# Mutating an antibody Fv against a thioredoxin-like protein

The target is a thioredoxin-like fold domain-containing protein, possibly a single domain of it: MTNIKILTMPGCAHCPEAKELAFKMKEEMPDLMVEVIDVSKHPEVAVQYQLMSAPGIVVNDKLEWAGGVPKENDLREKLKSY

The starting binder is an antibody Fv: VH: QVQLQQSGAELVKPGASVKLSCKASGYTFTNYELYWVKQRPGQGLEWIGEIFPQDGDTNFNEKFKSKATLTVDKSSSTAYMQLSSLTSEDSAVYYCTRQNQGTYWGQGTLVTVSA VL: DIQMTQSPASLSVSVGETVTITCRASENIYNWLAWYQQKQGKSPQLLVYAASNLADGVPSRFSGSGSGTQYSLKINSLQSEDFGSYYCQHGRKTPHTFGGGTKLEIK

Computed backbone of the complex, before any changes:
Amino acid sequence: MTNIKILTMPGCAHCPEAKELAFKMKEEMPDLMVEVIDVSKHPEVAVQYQLMSAPGIVVNDKLEWAGGVPKENDLREKLKSY
Amino acid sequence: QVQLQQSGAELVKPGASVKLSCKASGYTFTNYELYWVKQRPGQGLEWIGEIFPQDGDTNFNEKFKSKATLTVDKSSSTAYMQLSSLTSEDSAVYYCTRQNQGTYWGQGTLVTVSA
Amino acid sequence: DIQMTQSPASLSVSVGETVTITCRASENIYNWLAWYQQKQGKSPQLLVYAASNLADGVPSRFSGSGSGTQYSLKINSLQSEDFGSYYCQHGRKTPHTFGGGTKLEIK
């Protein structure tokens, strides 16, 4: 089962776009597990992935993008590679 | 293993421009922000700006907004910083750095602006 | 912009002493605070991330603490290899500014 986590911070400019993209992938792939995690409330998650700027895009426990939002096709291909 | 390899030292005249490079290896270049940092001799670190290589999106410290231009070449996994209208205040070591999922710094590029 | 006020600017201490360096942010940075060590002529090296987590390979005599706007780096039982410069940096939002630095000199 493929899992995506969107790691967010309050006031993060690109975090809304990252969340929207993840939920769009959920619509295309109903078995996709999507989590949105506010790391100001869950700092242990930012520690786990050594994230130092939002957003973080985690796919199956690997931080795949950090500090910006992937292109839709790149995210789709990454998710389908599992 | 992640490496950031920077271009060699530059000796330039006031008023000129210089373009510094930072070649990344060991990771997917497009997926992680790169930062540029300035350090004048004997002084502290200053954050210049950042670039997200996938789309070229940038953010700058306002102090450097008219001084620095950040670009990338995705095909060569190389980031560039151009410094314009150089003055003696621009004499410094310049670093590129990736600071998500581990922290990696280039070795630095010395720029000397001398009349 | 978030201002990072780091103190002291310099410190002369003996091996074996305990040192505390502080950074104050002008607004809440939600523990997105890193500490770096820089030896003369070298690139900075990460010591602490997320305010209190030691980077791989960093000796346990280093520790970070703090929350909100107040953060500290503590070095217990200082060793001769610990001299150099120390910087904090926040990652809360752009620009990701550094503190002014602390030059740690061994007496």
């Amino acid at each position: 089962m493929t899992n995506i986590k969107i790691l967010t911070m309050p006031g993060c400019a690109h975090c809304p776009e990252a969340k929207e993209l993840a939920f769009k992938m959920k619509e295309e792939m109903p078995d996709l597990m999507v989590e949105v995690i506010d790391v100001s409330k869950h700092p242990e998650v930012a520690v786990q992935y050594q994230l130092m700027s939002a957003p973080g895009i985690v796919v199956n426990d690997k931080l795949e993008w950090a500090g910006g939002v992937p292109k839709e096709n790149d995210l789709r291909e990454k998710l389908k590679s599992y | 293993q992640v490496q950031l390899q920077q271009s060699g030292a530059e000796l330039v005249k006031p008023g000129a421009s210089v373009k510094l490079s930072c070649k990344a290896s060991g990771y997917t270049f497009t997926n992680y922000e790169l930062y540029w940092v300035k350090q004048r001799p004997g002084q502290g670190l200053e954050w210049i700006g950042e670039i997200f290589p996938q789309d070229g999106d940038t953010n700058f410290n306002e102090k450097f907004k008219s001084k620095a231009t950040l670009t990338v070449d995705k095909s060569s996994s190389t980031a560039y910083m151009q410094l314009s209208s150089l003055t003696s205040e621009d004499s410094a070591v310049y670093y590129c750095t990736r600071q998500n999922q581990g922290t990696y710094w280039g070795q630095g590029t010395l720029v000397t602006v001398s009349a | 912009d978030i201002q990072m006020t780091q103190s002291p600017a310099s410190l002369s201490v003996s091996v074996g002493e305990t040192v505390t360096i502080t950074c104050r942010a002008s607004e809440n940075i939600y523990n997105w605070l890193a500490w770096y060590q820089q030896k003369q002529g070298k690139s900075p090296q990460l010591l602490v991330y997320a305010a209190s987590n030691l980077a791989d390979g960093v000796p346990s005599r280093f520790s970070g603490s703090g929350s909100g706007t107040q953060y500290s780096l503590k070095i217990n039982s200082l060793q001769s290899e610990d001299f150099g410069s120390y910087y904090c940096q926040h990652g809360r939002k752009t620009p990701h500014t550094f503190g002014g630095g602390t030059k740690l000199e061994i007496k």

The site runs from the target's strand at Leu63 to Ala66 into the loop at Gly67 to Lys71. It also takes in the loop at Gln50 to Ser53, nearby Met9 and Ser40, and the helical residues His14 and Val47. Residues are numbered sequentially along each chain, without an antibody numbering scheme.

All structures and binding effects here are model predictions, not experimental findings. Each variant carries one mutation and is compared with the incumbent, the best design so far.

## 1. Heavy-chain Asp57Phe

If we introduce heavy-chain Asp57Phe, should we expect the binder to improve? No, expect no meaningful change.

In CDR-H2, the aspartate hydrogen-bonds to target His14. Phenylalanine cannot make that bond but rests against the histidine instead. One contact appears to substitute for the other, and Asp57 stays.

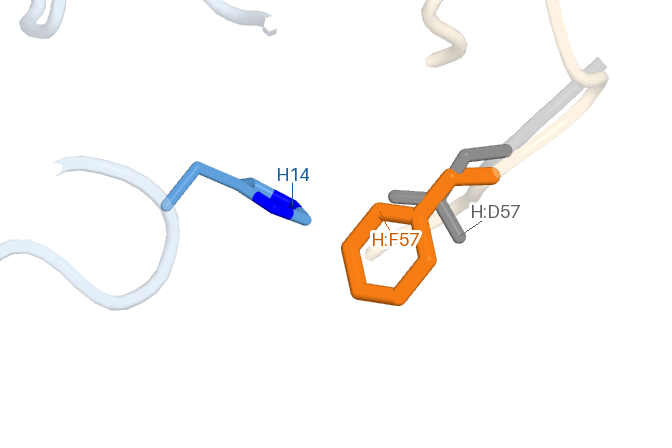
Heavy-chain Asp57Phe beside target His14, with the old side chain in gray, the new one in orange and the target in blue. Each close-up shows one of several predicted models, with close polar atoms joined by dashes; the text follows the consensus of the predictions, so the two can differ.

## 2. Light-chain Asn53Asp

Is the light-chain Asn53Asp variant better, worse or the same as the incumbent? Worse, by prediction.

This CDR-L2 position touches target Val47 with either side chain, and the variant even adds a backbone hydrogen bond from heavy-chain Gly102 to target Gln50. The contacts therefore do not explain the decline. One possibility is the cost of holding a negative charge against a nonpolar valine. Asn53 stays.

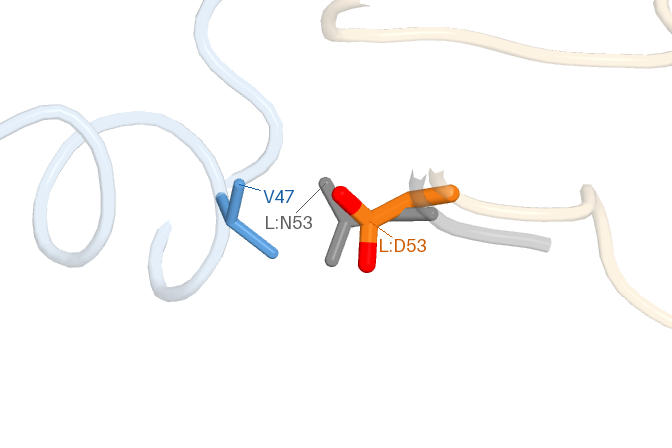
Light-chain Asn53Asp beside target Val47.

## 3. Heavy-chain Phe52Gln

Heavy-chain Phe52Gln: keep or toss? Toss; predicted binding worsens sharply.

The CDR-H2 phenylalanine lies across target Gly67, Gly68 and Val69. Glycines have no side chain, so they leave a stretch of backbone open for a flat ring to cover. With flexible, polar glutamine, the complex cannot be modelled reliably, which suggests that this covering matters.

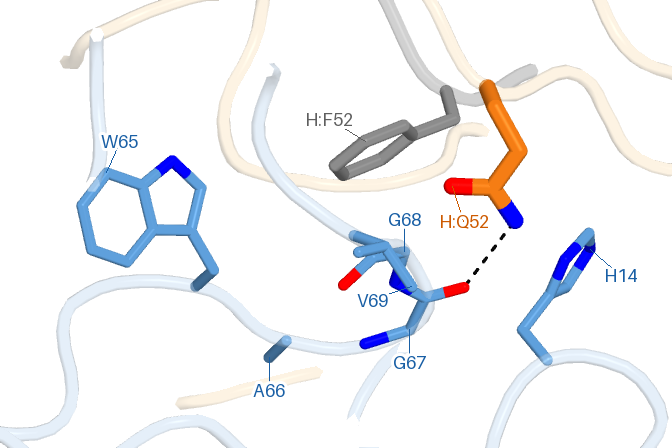
Heavy-chain Phe52Gln with target His14 and Trp65 to Val69.

## 4. Light-chain Tyr30Arg

Does light-chain Tyr30Arg favour or disfavour binding? It is predicted to disfavour it.

The CDR-L1 tyrosine leans on target Met9 and Ser40. Arginine only grazes Ser40, and neighbouring light-chain Trp32 loses touch with target Ala54. A ring probably suits the nonpolar methionine better than a mobile, charged chain does. Tyr30 stays.

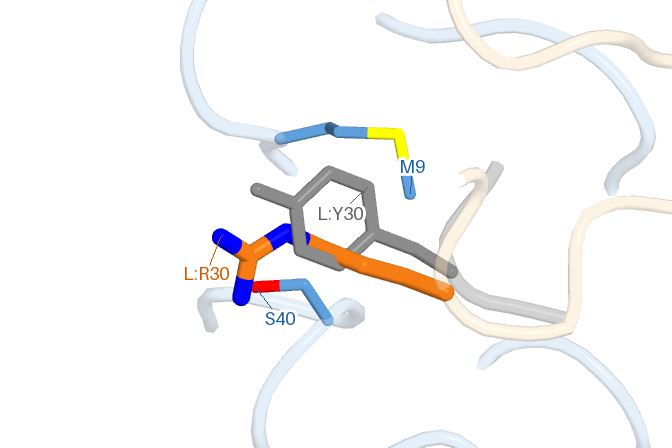
Light-chain Tyr30Arg near target Met9 and Ser40.

## 5. Heavy-chain Phe52Asp

Suppose heavy-chain Phe52Asp were present. Would the Fv become a poorer binder? Yes, a far poorer one in the model.

No dependable placement of the Fv emerges, so there are no new contacts to read. Aspartate is short and costly to remove from water, and it presumably cannot replace the ring over target Gly67 to Val69. The mutation is dropped.

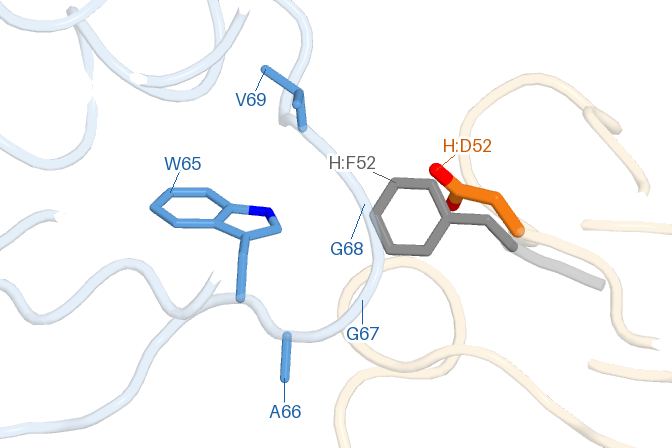
Heavy-chain Phe52Asp with target Trp65 to Val69.

## 6. Heavy-chain Phe52Ser

Should heavy-chain Phe52Ser be a priority when choosing binders to make? No, set it aside; predicted binding falls steeply.

Serine is small and uncharged, yet the binding arrangement is again uncertain. Charge alone therefore cannot account for the losses at this position. The missing ring over the target's glycines is a likelier common cause.

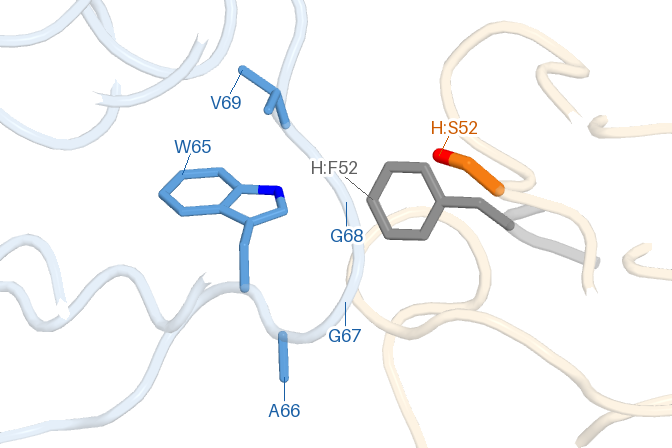
Heavy-chain Phe52Ser with target Trp65 to Val69.

## 7. Light-chain Gly91Trp

If we introduce light-chain Gly91Trp, should we expect an improvement? No, expect about the same binding.

The CDR-L3 glycine hardly reaches target Met52 and Ser53, whereas tryptophan presses against both. Hydrogen bonds also appear from heavy-chain Gln54 to the backbone of target Lys71, and from the heavy-chain Gly102 backbone to target Gln50.

However, light-chain Tyr30 loses target Met9, and light-chain Trp32 loses target Ser53 and Ala54. The new bulk seems to gain contact at its neighbours' expense. Gly91 stays.

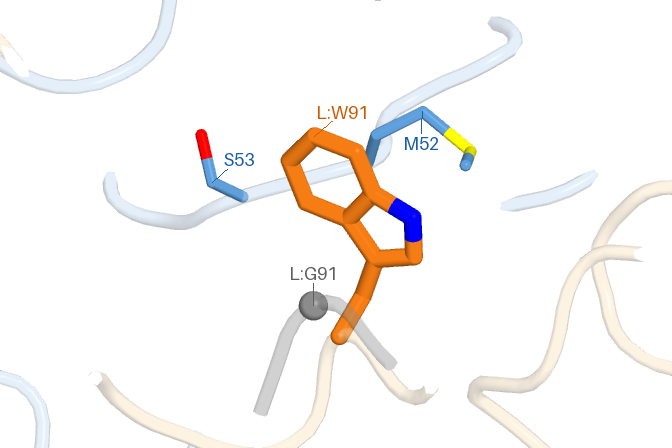
Light-chain Gly91Trp beside target Met52 and Ser53.

## 8. Heavy-chain Phe52Leu

Is the heavy-chain Phe52Leu variant better, worse or the same? Much worse, by prediction.

Leucine keeps the position hydrophobic, but the model still cannot settle on a bound arrangement. Shape seems to matter too, since a branched side chain lacks the broad face that phenylalanine lays on target Gly67 and Gly68. Phe52 stays.

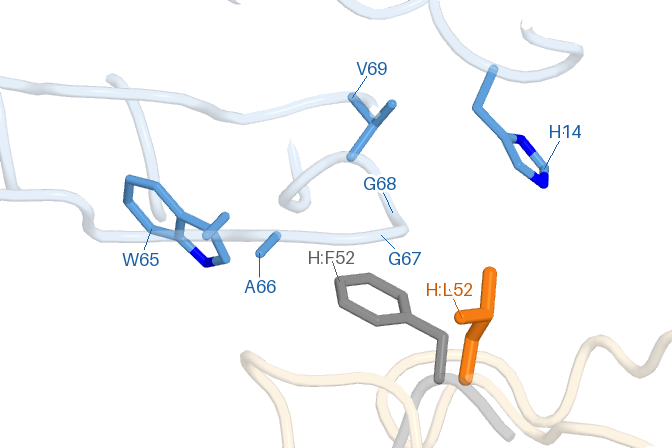
Heavy-chain Phe52Leu with target His14 and Trp65 to Val69.

## 9. Heavy-chain Asn100Trp

Heavy-chain Asn100Trp: keep or toss? Toss; computed binding drops severely.

This CDR-H3 asparagine hydrogen-bonds to the backbone of target Met52 and Ser53 and to the Ser53 side chain, while nestling against Met52 and Ala66. The tryptophan variant yields no trustworthy complex. The large ring probably neither fits this space nor reproduces the amide's hydrogen bonds.

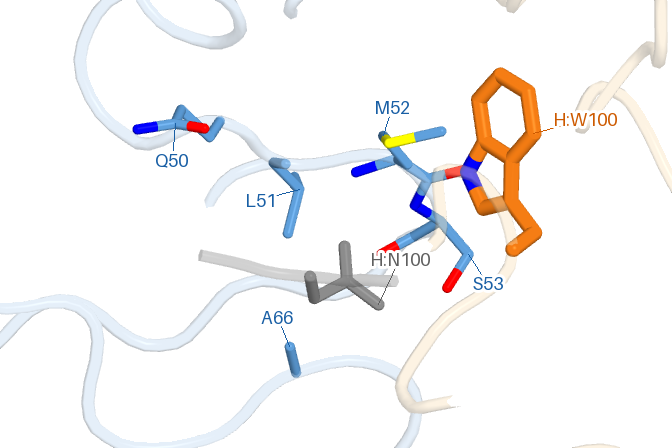
Heavy-chain Asn100Trp, laid onto the earlier design's pose, with target Gln50 to Ser53 and Ala66.

## 10. Heavy-chain Phe52Ala

Does heavy-chain Phe52Ala favour or disfavour binding? It is predicted to disfavour it strongly.

Alanine amounts to deleting the ring without adding a polar group, and the Fv's position on the target becomes uncertain. This supports the inference that the ring itself contributes over target Gly67 to Val69. Phe52 stays.

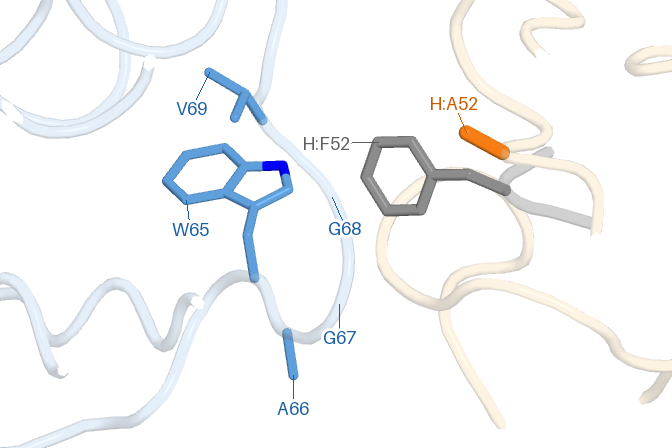
Heavy-chain Phe52Ala with target Trp65 to Val69.

## 11. Light-chain Trp32Ser

Suppose light-chain Trp32Ser were present. Would the Fv become a poorer binder? No, it is predicted to be about as good as before.

The CDR-L1 tryptophan spreads over target Met9, Val39 and Leu51 to Ala54. Serine merely brushes Met52, and light-chain Tyr30 also loses target Met9. These losses do not explain the unchanged outcome, but they show that a widely connected residue need not be essential. The incumbent keeps Trp32.

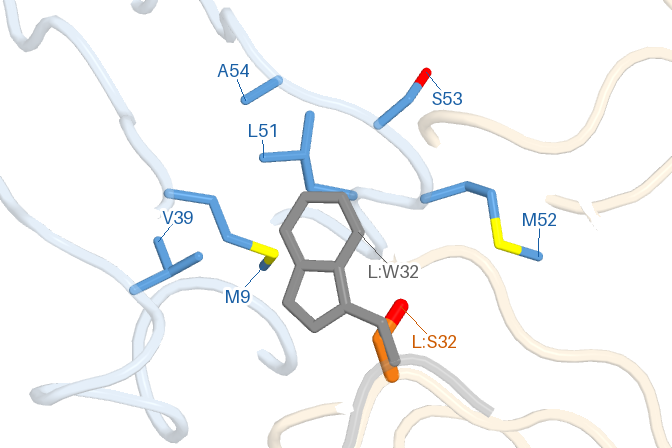
Light-chain Trp32Ser with target Met9, Val39 and Leu51 to Ala54.

## 12. Heavy-chain Gln101Gly

Should heavy-chain Gln101Gly be a priority? Yes; predicted binding rises.

The CDR-H3 glutamine touches target Leu63 and makes a backbone-to-backbone hydrogen bond with target Gln50. Glycine gives up Leu63 but keeps the bond, which needs no side chain. Elsewhere, heavy-chain Gln54 gains a hydrogen bond to the backbone of target Lys71, and light-chain Gln89 meets target Met52.

Less bulk or a more flexible loop may let the Fv settle more favourably. This variant becomes the incumbent.

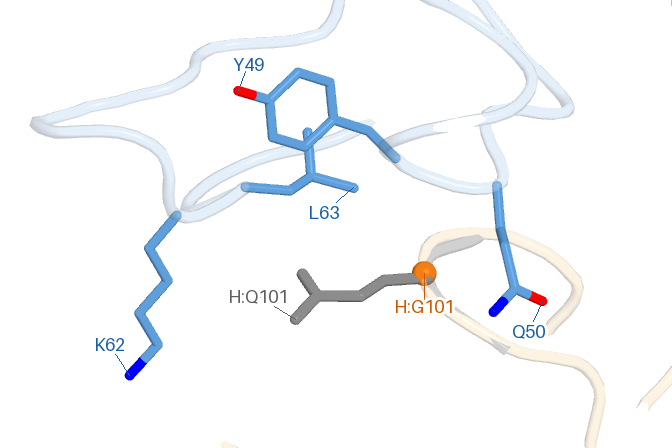
Heavy-chain Gln101Gly with target Tyr49, Gln50, Lys62 and Leu63.

## 13. Heavy-chain Gln54Asp

If we add heavy-chain Gln54Asp, should we expect an improvement? No, expect little difference.

The CDR-H2 glutamine hydrogen-bonds to the backbone of target Val69 and Lys71 and lies against Pro70 and Lys71. Aspartate retains only the Lys71 bond and sits near the like charge of target Asp74. Light-chain Gln89 also loses target Met52. The contacts look poorer and leave the neutral result unexplained. Gln54 stays.

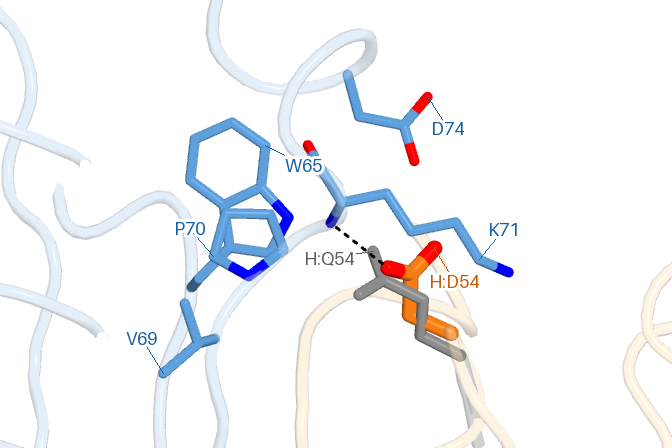
Heavy-chain Gln54Asp with target Trp65, Val69 to Lys71 and Asp74.

## 14. Light-chain Trp32Met

Is the light-chain Trp32Met variant better, worse or the same? Better, by prediction.

Methionine keeps the tryptophan's contacts with target Met9 and Met52 and gives up the rest. Light-chain Ala34 now reaches target Met52, while heavy-chain Glu33 loses its hydrogen bond to target Ser53.

Since serine matched tryptophan here, the ring may cost about as much to accommodate as it contributes. Methionine plausibly supplies the useful nonpolar contact with less crowding. The new incumbent carries light-chain Met32 and heavy-chain Gly101.

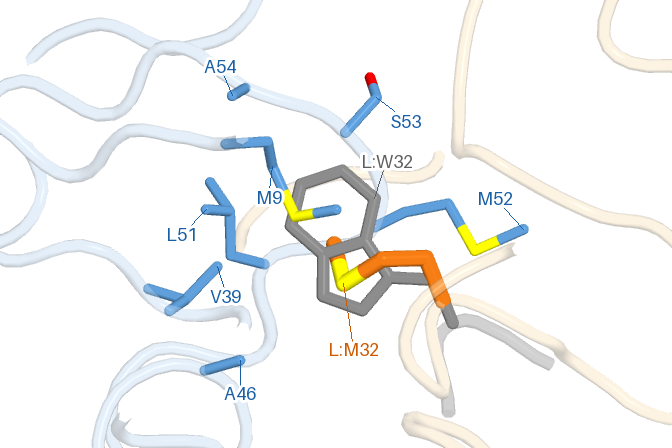
Light-chain Trp32Met with target Met9, Val39, Ala46 and Leu51 to Ala54.

## 15. Heavy-chain Tyr32Phe

Heavy-chain Tyr32Phe: keep or toss? Keep; predicted binding improves.

In the incumbent, this CDR-H1 tyrosine rests on target Leu63 and Ala66 and hydrogen-bonds to the Leu63 backbone. Phenylalanine loses the bond, keeps both resting contacts and adds target Glu64. Heavy-chain Phe52 also slips off target Val69.

The hydroxyl's bond may not repay the cost of leaving water, so a plain ring may suit this strand better. The mutation joins the previous two in the incumbent.

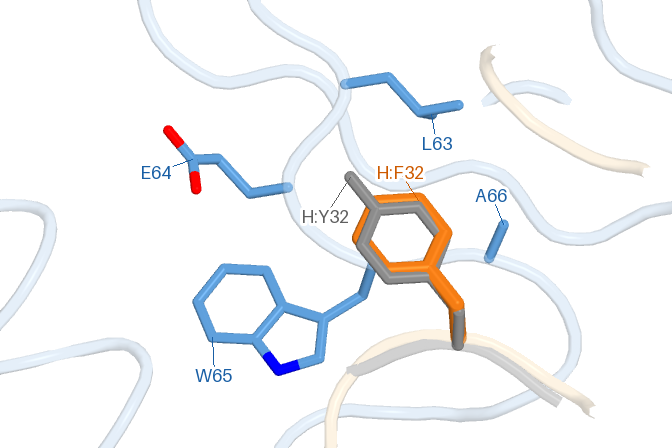
Heavy-chain Tyr32Phe with target Leu63 to Ala66.

## 16. Heavy-chain Phe52Arg

Does heavy-chain Phe52Arg favour or disfavour binding? It is predicted to disfavour it heavily.

The incumbent's phenylalanine covers target Gly67 and Gly68. Arginine touches Gly68 and hydrogen-bonds to target His14, but leaves Gly67. Heavy-chain Glu33 also loses its backbone-to-backbone hydrogen bond with target Ala66. As with the other replacements here, losing the ring seems to unsettle the interface, and the new bond does not compensate. Phe52 stays.

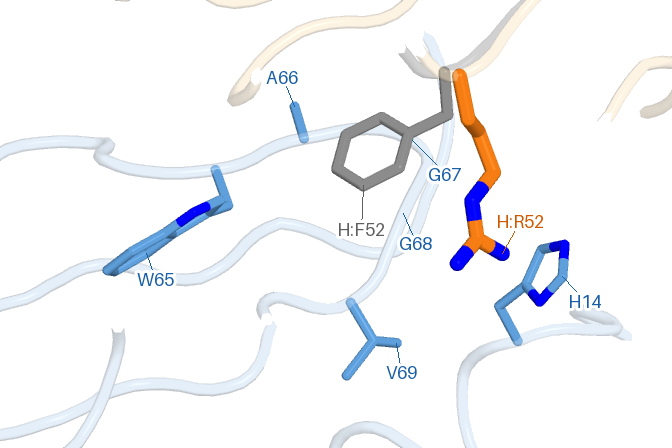
Heavy-chain Phe52Arg with target His14 and Trp65 to Val69.

## The resulting design

The best design combines heavy-chain Gln101Gly, light-chain Trp32Met and heavy-chain Tyr32Phe. It is predicted to bind far better than the start, and its interface is modelled with confidence.

Its sequence is: VH: QVQLQQSGAELVKPGASVKLSCKASGYTFTNFELYWVKQRPGQGLEWIGEIFPQDGDTNFNEKFKSKATLTVDKSSSTAYMQLSSLTSEDSAVYYCTRQNGGTYWGQGTLVTVSA VL: DIQMTQSPASLSVSVGETVTITCRASENIYNMLAWYQQKQGKSPQLLVYAASNLADGVPSRFSGSGSGTQYSLKINSLQSEDFGSYYCQHGRKTPHTFGGGTKLEIK

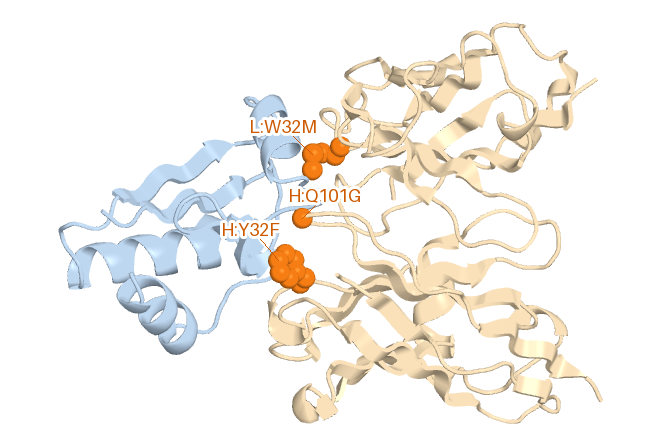
The whole final complex, with the target in pale blue, the binder in pale orange and the side chains that differ from the start as orange spheres.

## What this target wants from a binder

The predictions favour a flat ring at heavy-chain 52, over target Gly67 and Gly68. Small, polar, charged and branched replacements all fare much worse than phenylalanine, though other aromatics are untested. At heavy-chain 100, they favour asparagine, bonded to the backbone of target Met52 and Ser53, over bulky tryptophan.

Along the target's strand, they favour phenylalanine at heavy-chain 32. Heavy-chain Asn31 and Glu33 make backbone hydrogen bonds to target Ala66 on either side of it, although neither is mutated here. Around target Met9 and Met52, the preferred light-chain residues are tyrosine at 30 and flexible methionine at 32. Heavy-chain 101 does better as glycine, keeping its backbone bond to target Gln50.

The predictions argue against arginine at light-chain 30 and aspartate at light-chain 53, both beside nonpolar target residues. Heavy-chain 54 and 57 and light-chain 91 tolerate the replacements tried, without gain. Each predicted improvement comes from a smaller side chain that retains part of its predecessor's contacts, so close fit appears to count for more here than added bulk.